User: The surface in question is a mostly helical patch on the small subunit of exodeoxyribonuclease 7 from Alphaproteobacteria, and the binder covering it is an antibody Fv.

Target: MADDIAEMSFEAAMAELEKLVTQLDSGDVPLEESIALYERGALLKAHCEAKLKAAEERVEQITLRDGQPTGTTRSDVS

Starting binder: VH: EVTLKESGPALVKPTQTLTLTCTFSGFSLTTYFIGVGWIRQPPGKALEWLANILWDDKKYYNPSLKNRLTISKDTSKNQVVLTMTNMDPVDTATYYCARSSEGYLDVWGQGTMVTVSS VL: DIQMTQSPSSLSASVGDRVTITCLASEDISIFLAWYQQKPGKAPKLLIYAAGMLQSGVPSRFSGSGSGTDYTLTISSLQPEDFATYYCQQVKKTPWTFGGGTKVEIK

Predicted starting complex, target first:
Amino acid sequence: MADDIAEMSFEAAMAELEKLVTQLDSGDVPLEESIALYERGALLKAHCEAKLKAAEERVEQITLRDGQPTGTTRSDVS
Amino acid sequence: EVTLKESGPALVKPTQTLTLTCTFSGFSLTTYFIGVGWIRQPPGKALEWLANILWDDKKYYNPSLKNRLTISKDTSKNQVVLTMTNMDPVDTATYYCARSSEGYLDVWGQGTMVTVSS
Amino acid sequence: DIQMTQSPSSLSASVGDRVTITCLASEDISIFLAWYQQKPGKAPKLLIYAAGMLQSGVPSRFSGSGSGTDYTLTISSLQPEDFATYYCQQVKKTPWTFGGGTKVEIK
Repeated sequence: MADDIAEMSFEAAMAELEKLVTQLDSGDVPLEESIALYERGALLKAHCEAKLKAAEERVEQITLRDGQPTGTTRSDVS
Repeated sequence: EVTLKESGPALVKPTQTLTLTCTFSGFSLTTYFIGVGWIRQPPGKALEWLANILWDDKKYYNPSLKNRLTISKDTSKNQVVLTMTNMDPVDTATYYCARSSEGYLDVWGQGTMVTVSS
Repeated sequence: DIQMTQSPSSLSASVGDRVTITCLASEDISIFLAWYQQKPGKAPKLLIYAAGMLQSGVPSRFSGSGSGTDYTLTISSLQPEDFATYYCQQVKKTPWTFGGGTKVEIK
């Protein structure tokens, strides 16, 4: 269910993606399990990319709104 | 090839309980991240999600219908059963079961029309 | 509940046209959005999952884009078999709500 991926932080999703890549590279995973892991990896990758894009857009909006740096120009990203 | 087929009564009287069975083949409900969902569609109207059951037996219900819905599975028979209590004419719809892969409904049954009337 | 607003509710287009359908979520759904095609009297068919991933067996003229709250389904060159109603669905938070649908008619 996409519900568990939706709740992952960027860092948790990256860690799981790295774990899946390692499992697939080992060559020891049966074909049907490999297909399921590959499909999950694709969704984790898309989730990570969406979180990075959202973080980049938030930082740009804060920087443009202030016009000039005043000490802190970053927002929380997650 | 993955297939799902809904079965149950075509006609139900108001207040009765509807029981629908989804019989599927070509996949196992023990495969990680796989589930079965139920969706309905009143004639000429939009789709409405009802419930999902997952490989690990986790269950999700539409909150507006939660007290009326029960979902269960029998992995040995490749079946999922949905029970909906206290049927009303507004519940008249085509009912679909579908395979859920990570929440996405990637294969659907043909649907079964259920009419609720006196 | 997350409301999914589709626009337009219907459209009429010629074979070969580029068709764009929009889905707006009432709150951020990240990329947890699917697009379905439904022909009269038939079950829906998954076209796009995770906002932009093409389901196996779906022609490449279909594409999805968007993130956050704004999502788009595009048919790059409309074909006669694309006459159907299209639905979006968010799968981020229960209830996993569908949009109201967009009926595409071929001239």

Expert: Every structure here is modelled, so each effect on binding is a prediction, not a measurement. HC and LC mark the binder's heavy and light chains, each numbered sequentially. Each round mutates the incumbent, the best design so far.

User: With LC I31->V and LC M53->F, does the binder become less sticky?

Expert: The start has no reliable pose, so the contacts of these CDR-L1 and CDR-L2 residues are unknown. Yes, it is predicted to be less sticky. The variant cannot be placed either, leaving the cause open.

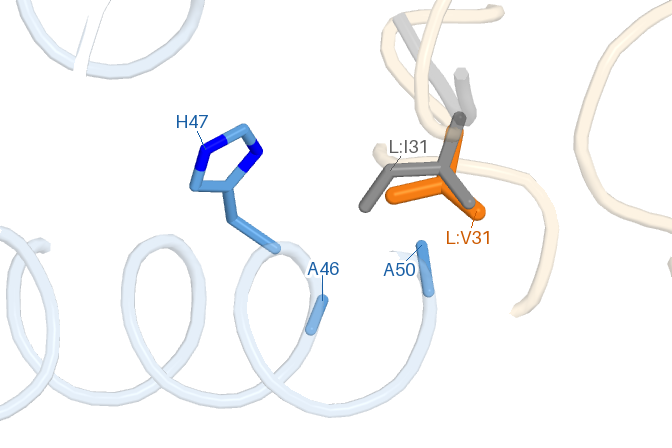
LC I31->V near target A46, H47 and A50, with the old side chain gray, the new one orange and the target blue. Throughout, dashed lines are the polar contacts of just the one model drawn; the description keeps to bonds found in a majority of the models.

User: Which way does binding move with LC I31->F alone?

Expert: The isoleucine has no known partners. Predicted binding moves downward, with no trustworthy pose to explain why.

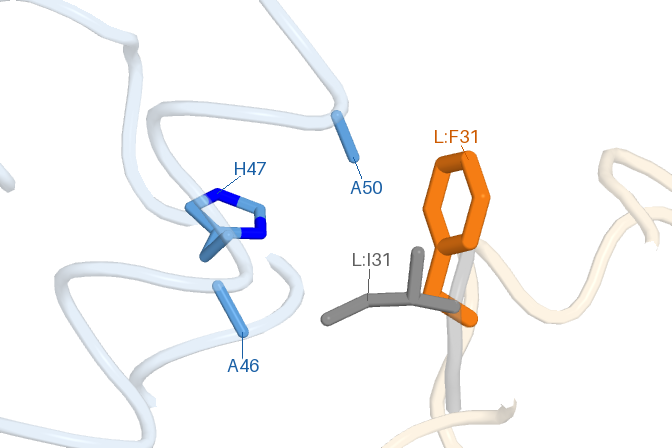
LC I31->F near target A46, H47 and A50.

User: Is HC F33->L with HC L54->I stronger or weaker than the incumbent?

Expert: These sit in CDR-H1 and CDR-H2, their contacts undefined. The variant is computed to be weaker. Its placement stays uncertain, and neither mutation can be singled out.

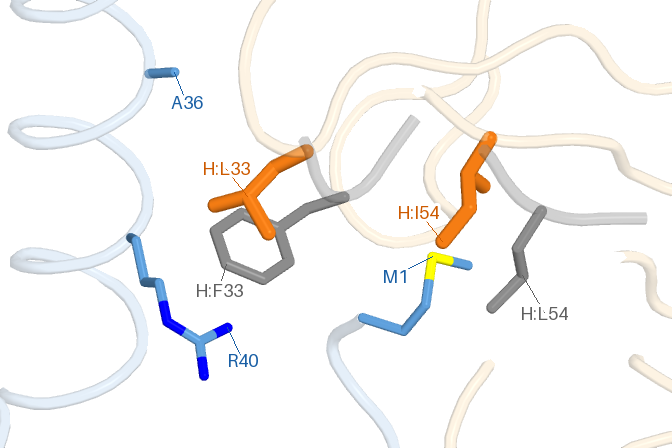
HC F33->L and HC L54->I near target M1, A36 and R40.

User: Does LC S30->K cost any stickiness?

Expert: What this CDR-L1 serine touches is unclear. Yes, predicted stickiness falls. Lysine adds length and charge, but no dependable pose shows whether either matters. The start remains the incumbent.

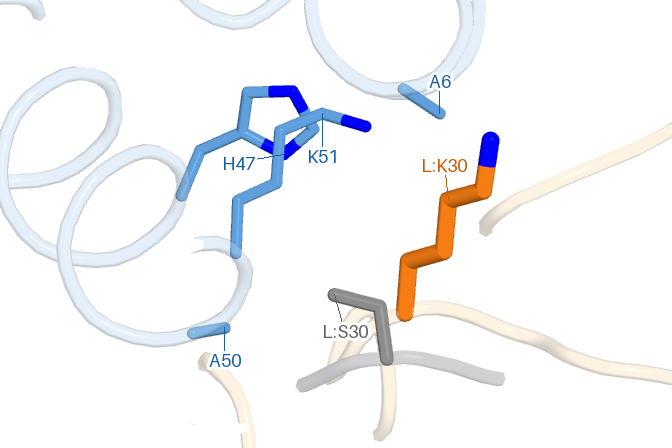
LC S30->K near target A6, H47, A50 and K51.

User: In which direction do HC L54->I and HC S101->F move binding?

Expert: Neither old residue has assignable contacts. Upward: predicted binding improves, and both mutations carry forward. A defined pose appears, with HC F101 in CDR-H3 lying against target A36, E39 and R40, while HC I54 makes no consistent contact. The ring plausibly covers the alanine and the carbon stems of its charged neighbors, though its effect is not isolated.

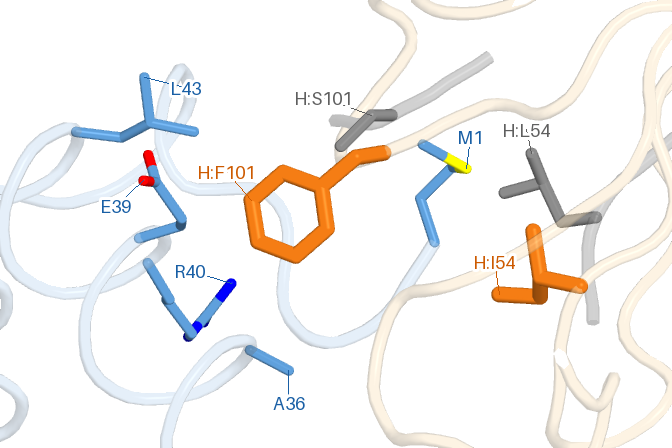
HC S101->F and HC L54->I near target M1, A36, E39, R40 and L43.

User: Do HC Y104->M and LC A50->E make a stronger or weaker binder?

Expert: The tyrosine rests on target L43, which the alanine grazes. The prediction is much weaker, and the pose becomes uncertain. Losing a ring or putting a charge beside that leucine could each spoil a nonpolar contact.

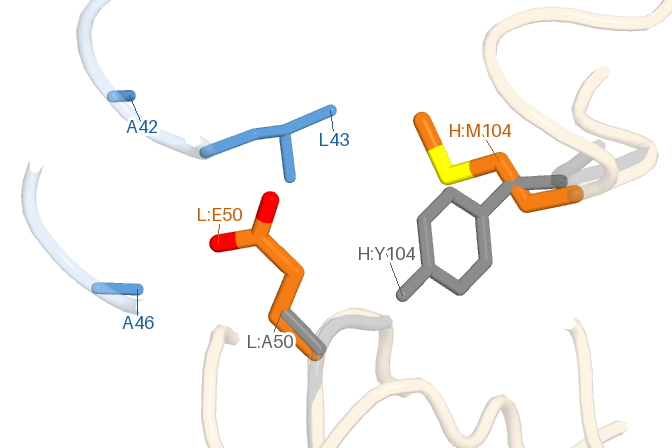
HC Y104->M and LC A50->E, laid onto the earlier pose, near target A42, L43 and A46.

User: Is the binder less sticky with LC Y49->L?

Expert: This framework tyrosine hydrogen-bonds to target E39 and leans on target L43. No, it is predicted to be about equally sticky, so the incumbent stays. Leucine only brushes target L43, but HC T31 gains packing against target E32, and LC I31 against target A50, which may compensate.

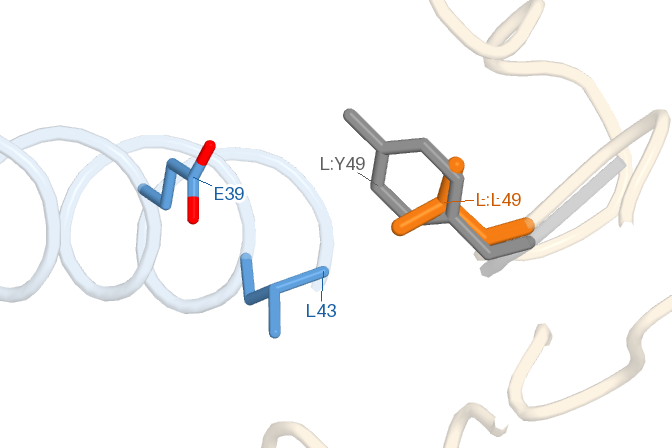
LC Y49->L near target E39 and L43.

User: Where does binding go with HC F27->A and HC F101->Y?

Expert: HC F27 in CDR-H1 skims target E32, and HC F101 covers target A36, E39 and R40. Computed binding goes down, and no clear pose remains. The added hydroxyl may fit poorly, or alanine may leave CDR-H1 undersupported.

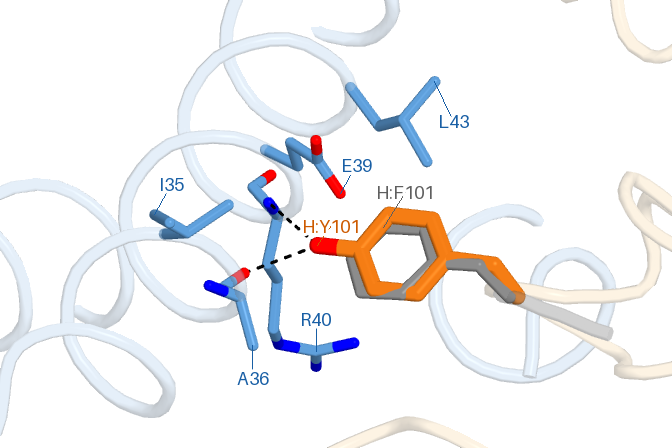
HC F101->Y near target A36, E39 and R40.

User: Is LC W96->H stronger or weaker than the incumbent?

Expert: This CDR-L3 tryptophan has no lasting target contact. Neither: it is predicted to be about on par, and is not kept. Histidine reaches target M1, apparently with little net benefit.

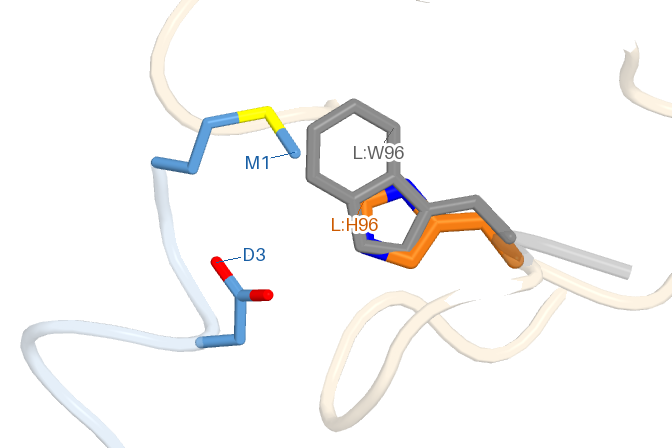
LC W96->H near target M1 and D3.

User: Do HC E102->Y and LC M53->F reduce stickiness?

Expert: The CDR-H3 glutamate forms a salt bridge with target R40 and touches target L43, while the methionine meets target A42. Yes, predicted stickiness drops sharply, and the pose is unresolved. Losing the charge pair is a likely cause, though the rigid phenylalanine could contribute.

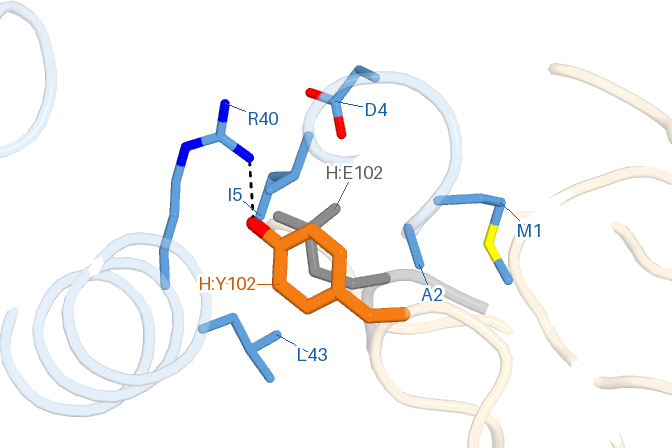
HC E102->Y near target M1, A2, R40 and L43.

User: Which way does LC K92->A shift binding?

Expert: This CDR-L3 lysine lies against target A6. Predicted binding shifts far upward, making this the incumbent. Alanine only grazes target D3 and A6, but LC V91 gains a backbone-to-backbone hydrogen bond with target D3. LC S30 also bonds to target H47 and HC T31 meets target E32, while LC Y49 leaves target L43. Removing a long side chain probably lets the neighboring backbone settle closer.

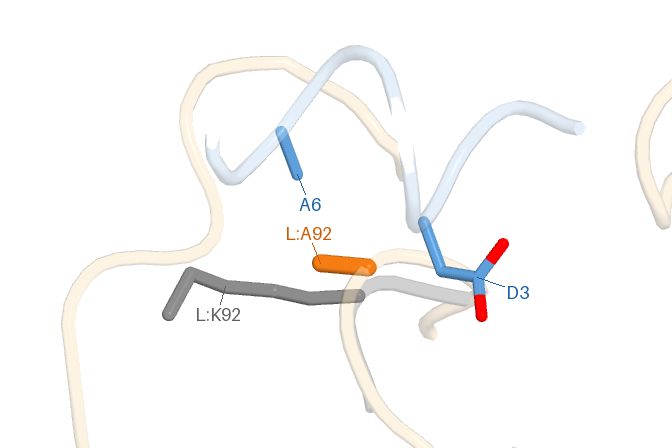
LC K92->A near target D3 and A6.

User: Is the binder stronger or weaker with HC I54->V and LC A92->N?

Expert: The isoleucine now rests on target M1, and the alanine skims target D3 and A6. It is modelled as much weaker. Both replacements keep those contacts and HC E102 gains packing on target A2, but the LC V91 backbone bond and HC T31 packing disappear. Asparagine may crowd the loop, although valine's share is unknown.

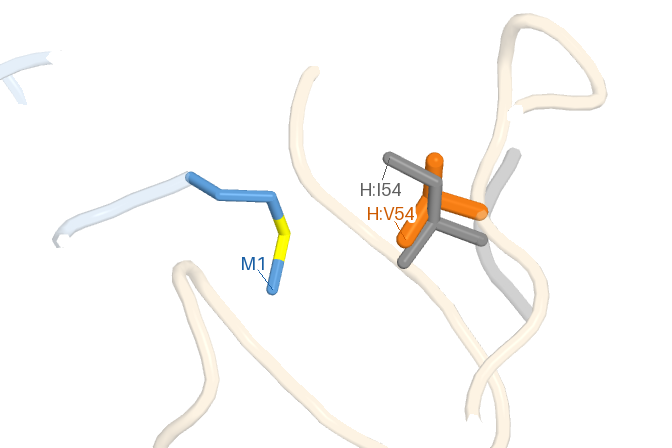
HC I54->V near target M1.

User: Does stickiness fall with HC E102->D and LC V91->R?

Expert: The glutamate now hydrogen-bonds to the backbone of target M1 and A2, besides contacting target R40 and L43. The valine's backbone bonds to target D3. Yes, it is predicted to fall. Aspartate keeps target R40 and L43 but loses the N-terminus, while arginine trades the backbone bond for a salt bridge with target D4. Packing elsewhere also shifts away from target M1 and A2. Aspartate may be too short to span both regions, though arginine could also displace them.

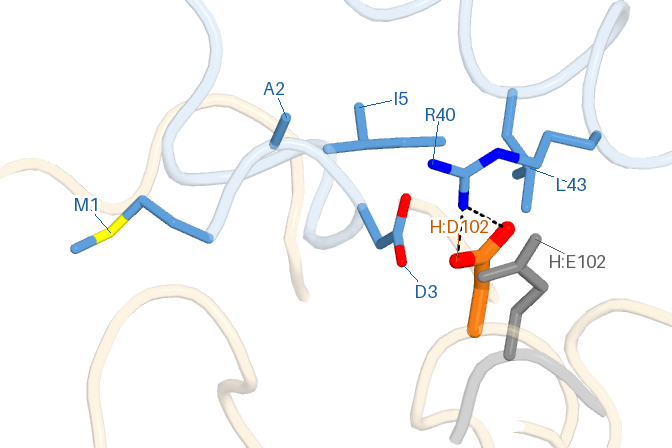
HC E102->D near target M1, A2, R40 and L43.

User: What direction does binding take with HC Y32->V and HC Y60->D?

Expert: HC Y32 covers target E33 and L37, and HC Y60 in CDR-H2 touches target M1. The predicted direction is downward. Valine reaches only target E33, aspartate sits near target D3, and backbone bonds to target A2 and D3 vanish. Lost packing and repulsion between the acids are both plausible causes.

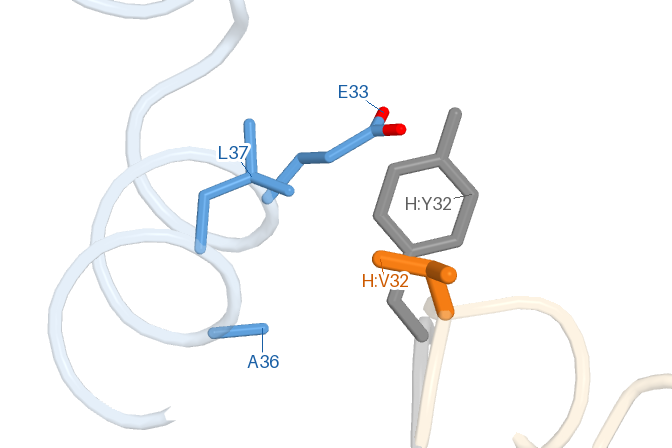
HC Y32->V near target E33, A36 and L37.

User: Do HC T30->S and LC M53->L strengthen or weaken the binder?

Expert: The threonine brushes target E33, and the methionine sits on target A42. They are expected to weaken it. Neither replacement holds a contact, perhaps because serine lacks the methyl group and leucine lacks methionine's reach.

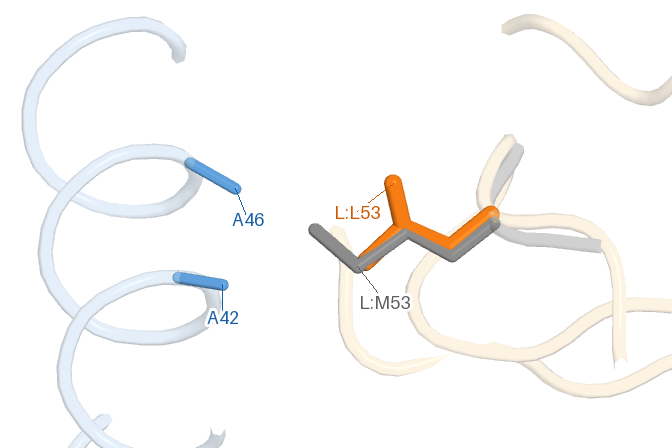
LC M53->L near target A42 and A46.

User: With HC Y104->F and LC W96->H, is the binder less sticky?

Expert: The tyrosine lies on target L43, and the tryptophan now contacts target M1 and D3. No, it is predicted to be stickier, and both mutations are kept. The new rings preserve that packing, and histidine adds a hydrogen bond to target D3. That aspartate also gains a bond from the LC T94 backbone while losing the one with LC V91, and HC N52 meets target M1. A small polar ring may suit the acid, but histidine alone makes little difference in the earlier background, so the credit stays unassigned.

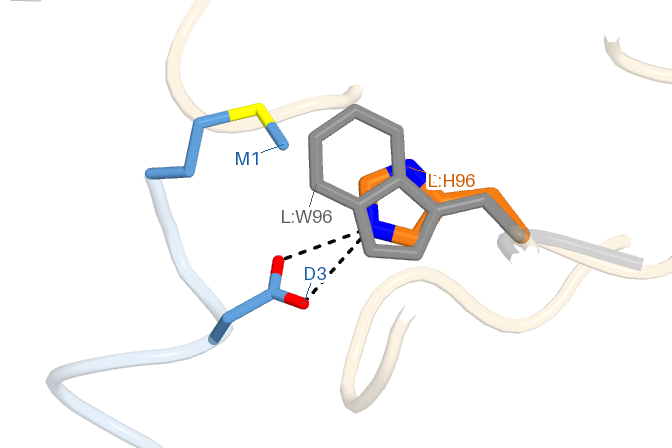
LC W96->H near target M1 and D3.

User: Does binding move up or down with HC F33->L and LC M53->L?

Expert: The phenylalanine spans target A36, L37 and R40, and the methionine meets target A42. Modelled binding moves down. HC L33 misses target L37, LC L53 scarcely reaches target A42, and HC T31 loses its packing. Both leucines seem to cover less surface, and either may be responsible.

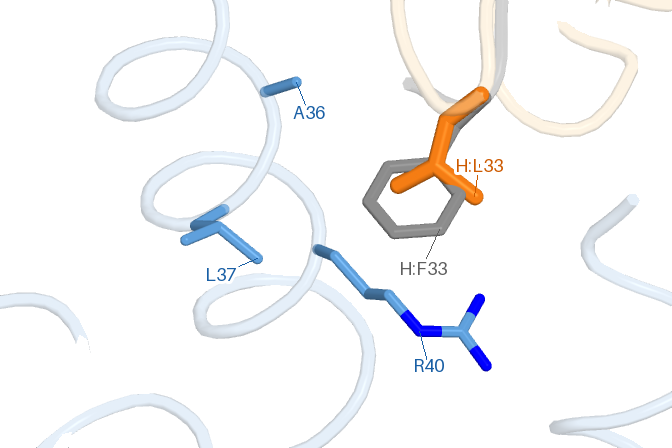
HC F33->L near target A36, L37 and R40.

User: Is LC F32->Y a stronger or weaker binder than the incumbent?

Expert: This CDR-L1 ring nestles among target A2, I5, A6 and H47. The prediction is far weaker. Tyrosine gains a hydrogen bond to target H47 but loses target A2. Across the interface, HC F101 gains target R40, while HC Y32 leaves target E33 and L37, and HC F33 leaves target A36. Accommodating the hydroxyl probably shifts the binder, costing more than the bond returns.

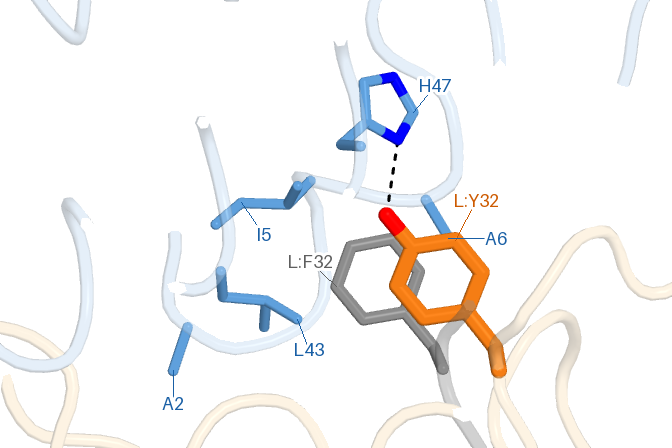
LC F32->Y near target A2, I5, A6 and H47.

User: Which design ranks best overall, and what does this target want?

Expert: The best carries HC L54->I, HC S101->F, HC Y104->F, LC K92->A and LC W96->H, and is predicted to bind far better than the start.

Its sequence: VH: EVTLKESGPALVKPTQTLTLTCTFSGFSLTTYFIGVGWIRQPPGKALEWLANIIWDDKKYYNPSLKNRLTISKDTSKNQVVLTMTNMDPVDTATYYCARSFEGFLDVWGQGTMVTVSS VL: DIQMTQSPSSLSASVGDRVTITCLASEDISIFLAWYQQKPGKAPKLLIYAAGMLQSGVPSRFSGSGSGTDYTLTISSLQPEDFATYYCQQVAKTPHTFGGGTKVEIK

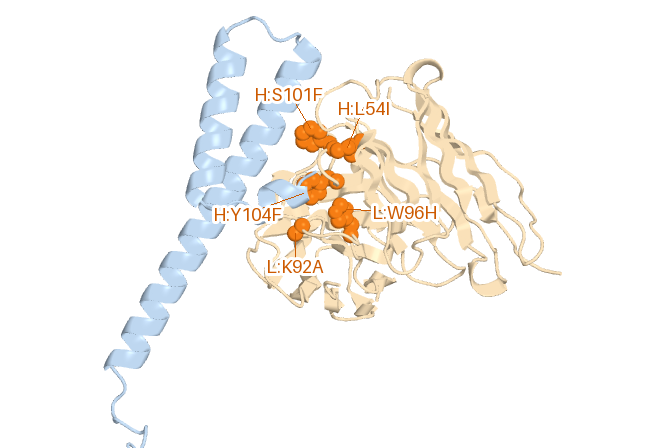
The whole final complex, with the target pale blue, the binder pale orange and side chains that differ from the start as orange spheres.

The predictions favor aromatic rings along the target helix from E33 to L43, supplied by HC Y32, HC F33, HC F101 and HC F104. They also favor phenylalanine at LC 32, where the target's N-terminal helix meets its H47, and glutamate at HC 102, long enough to link target R40 to the N-terminal backbone. Around target M1 and D3, they favor packing from HC I54 and HC Y60, a hydrogen-bonding histidine at LC 96 and a small residue at LC 92. Flexible methionine appears to suit LC 53, while LC 49 tolerates leucine.

The models argue against a hydroxyl on LC F32, lysine at LC 92 and, less certainly because these mutations come in pairs, trimming the CDR-H1 rings, replacing HC E102, or adding acids at HC 60 and LC 50.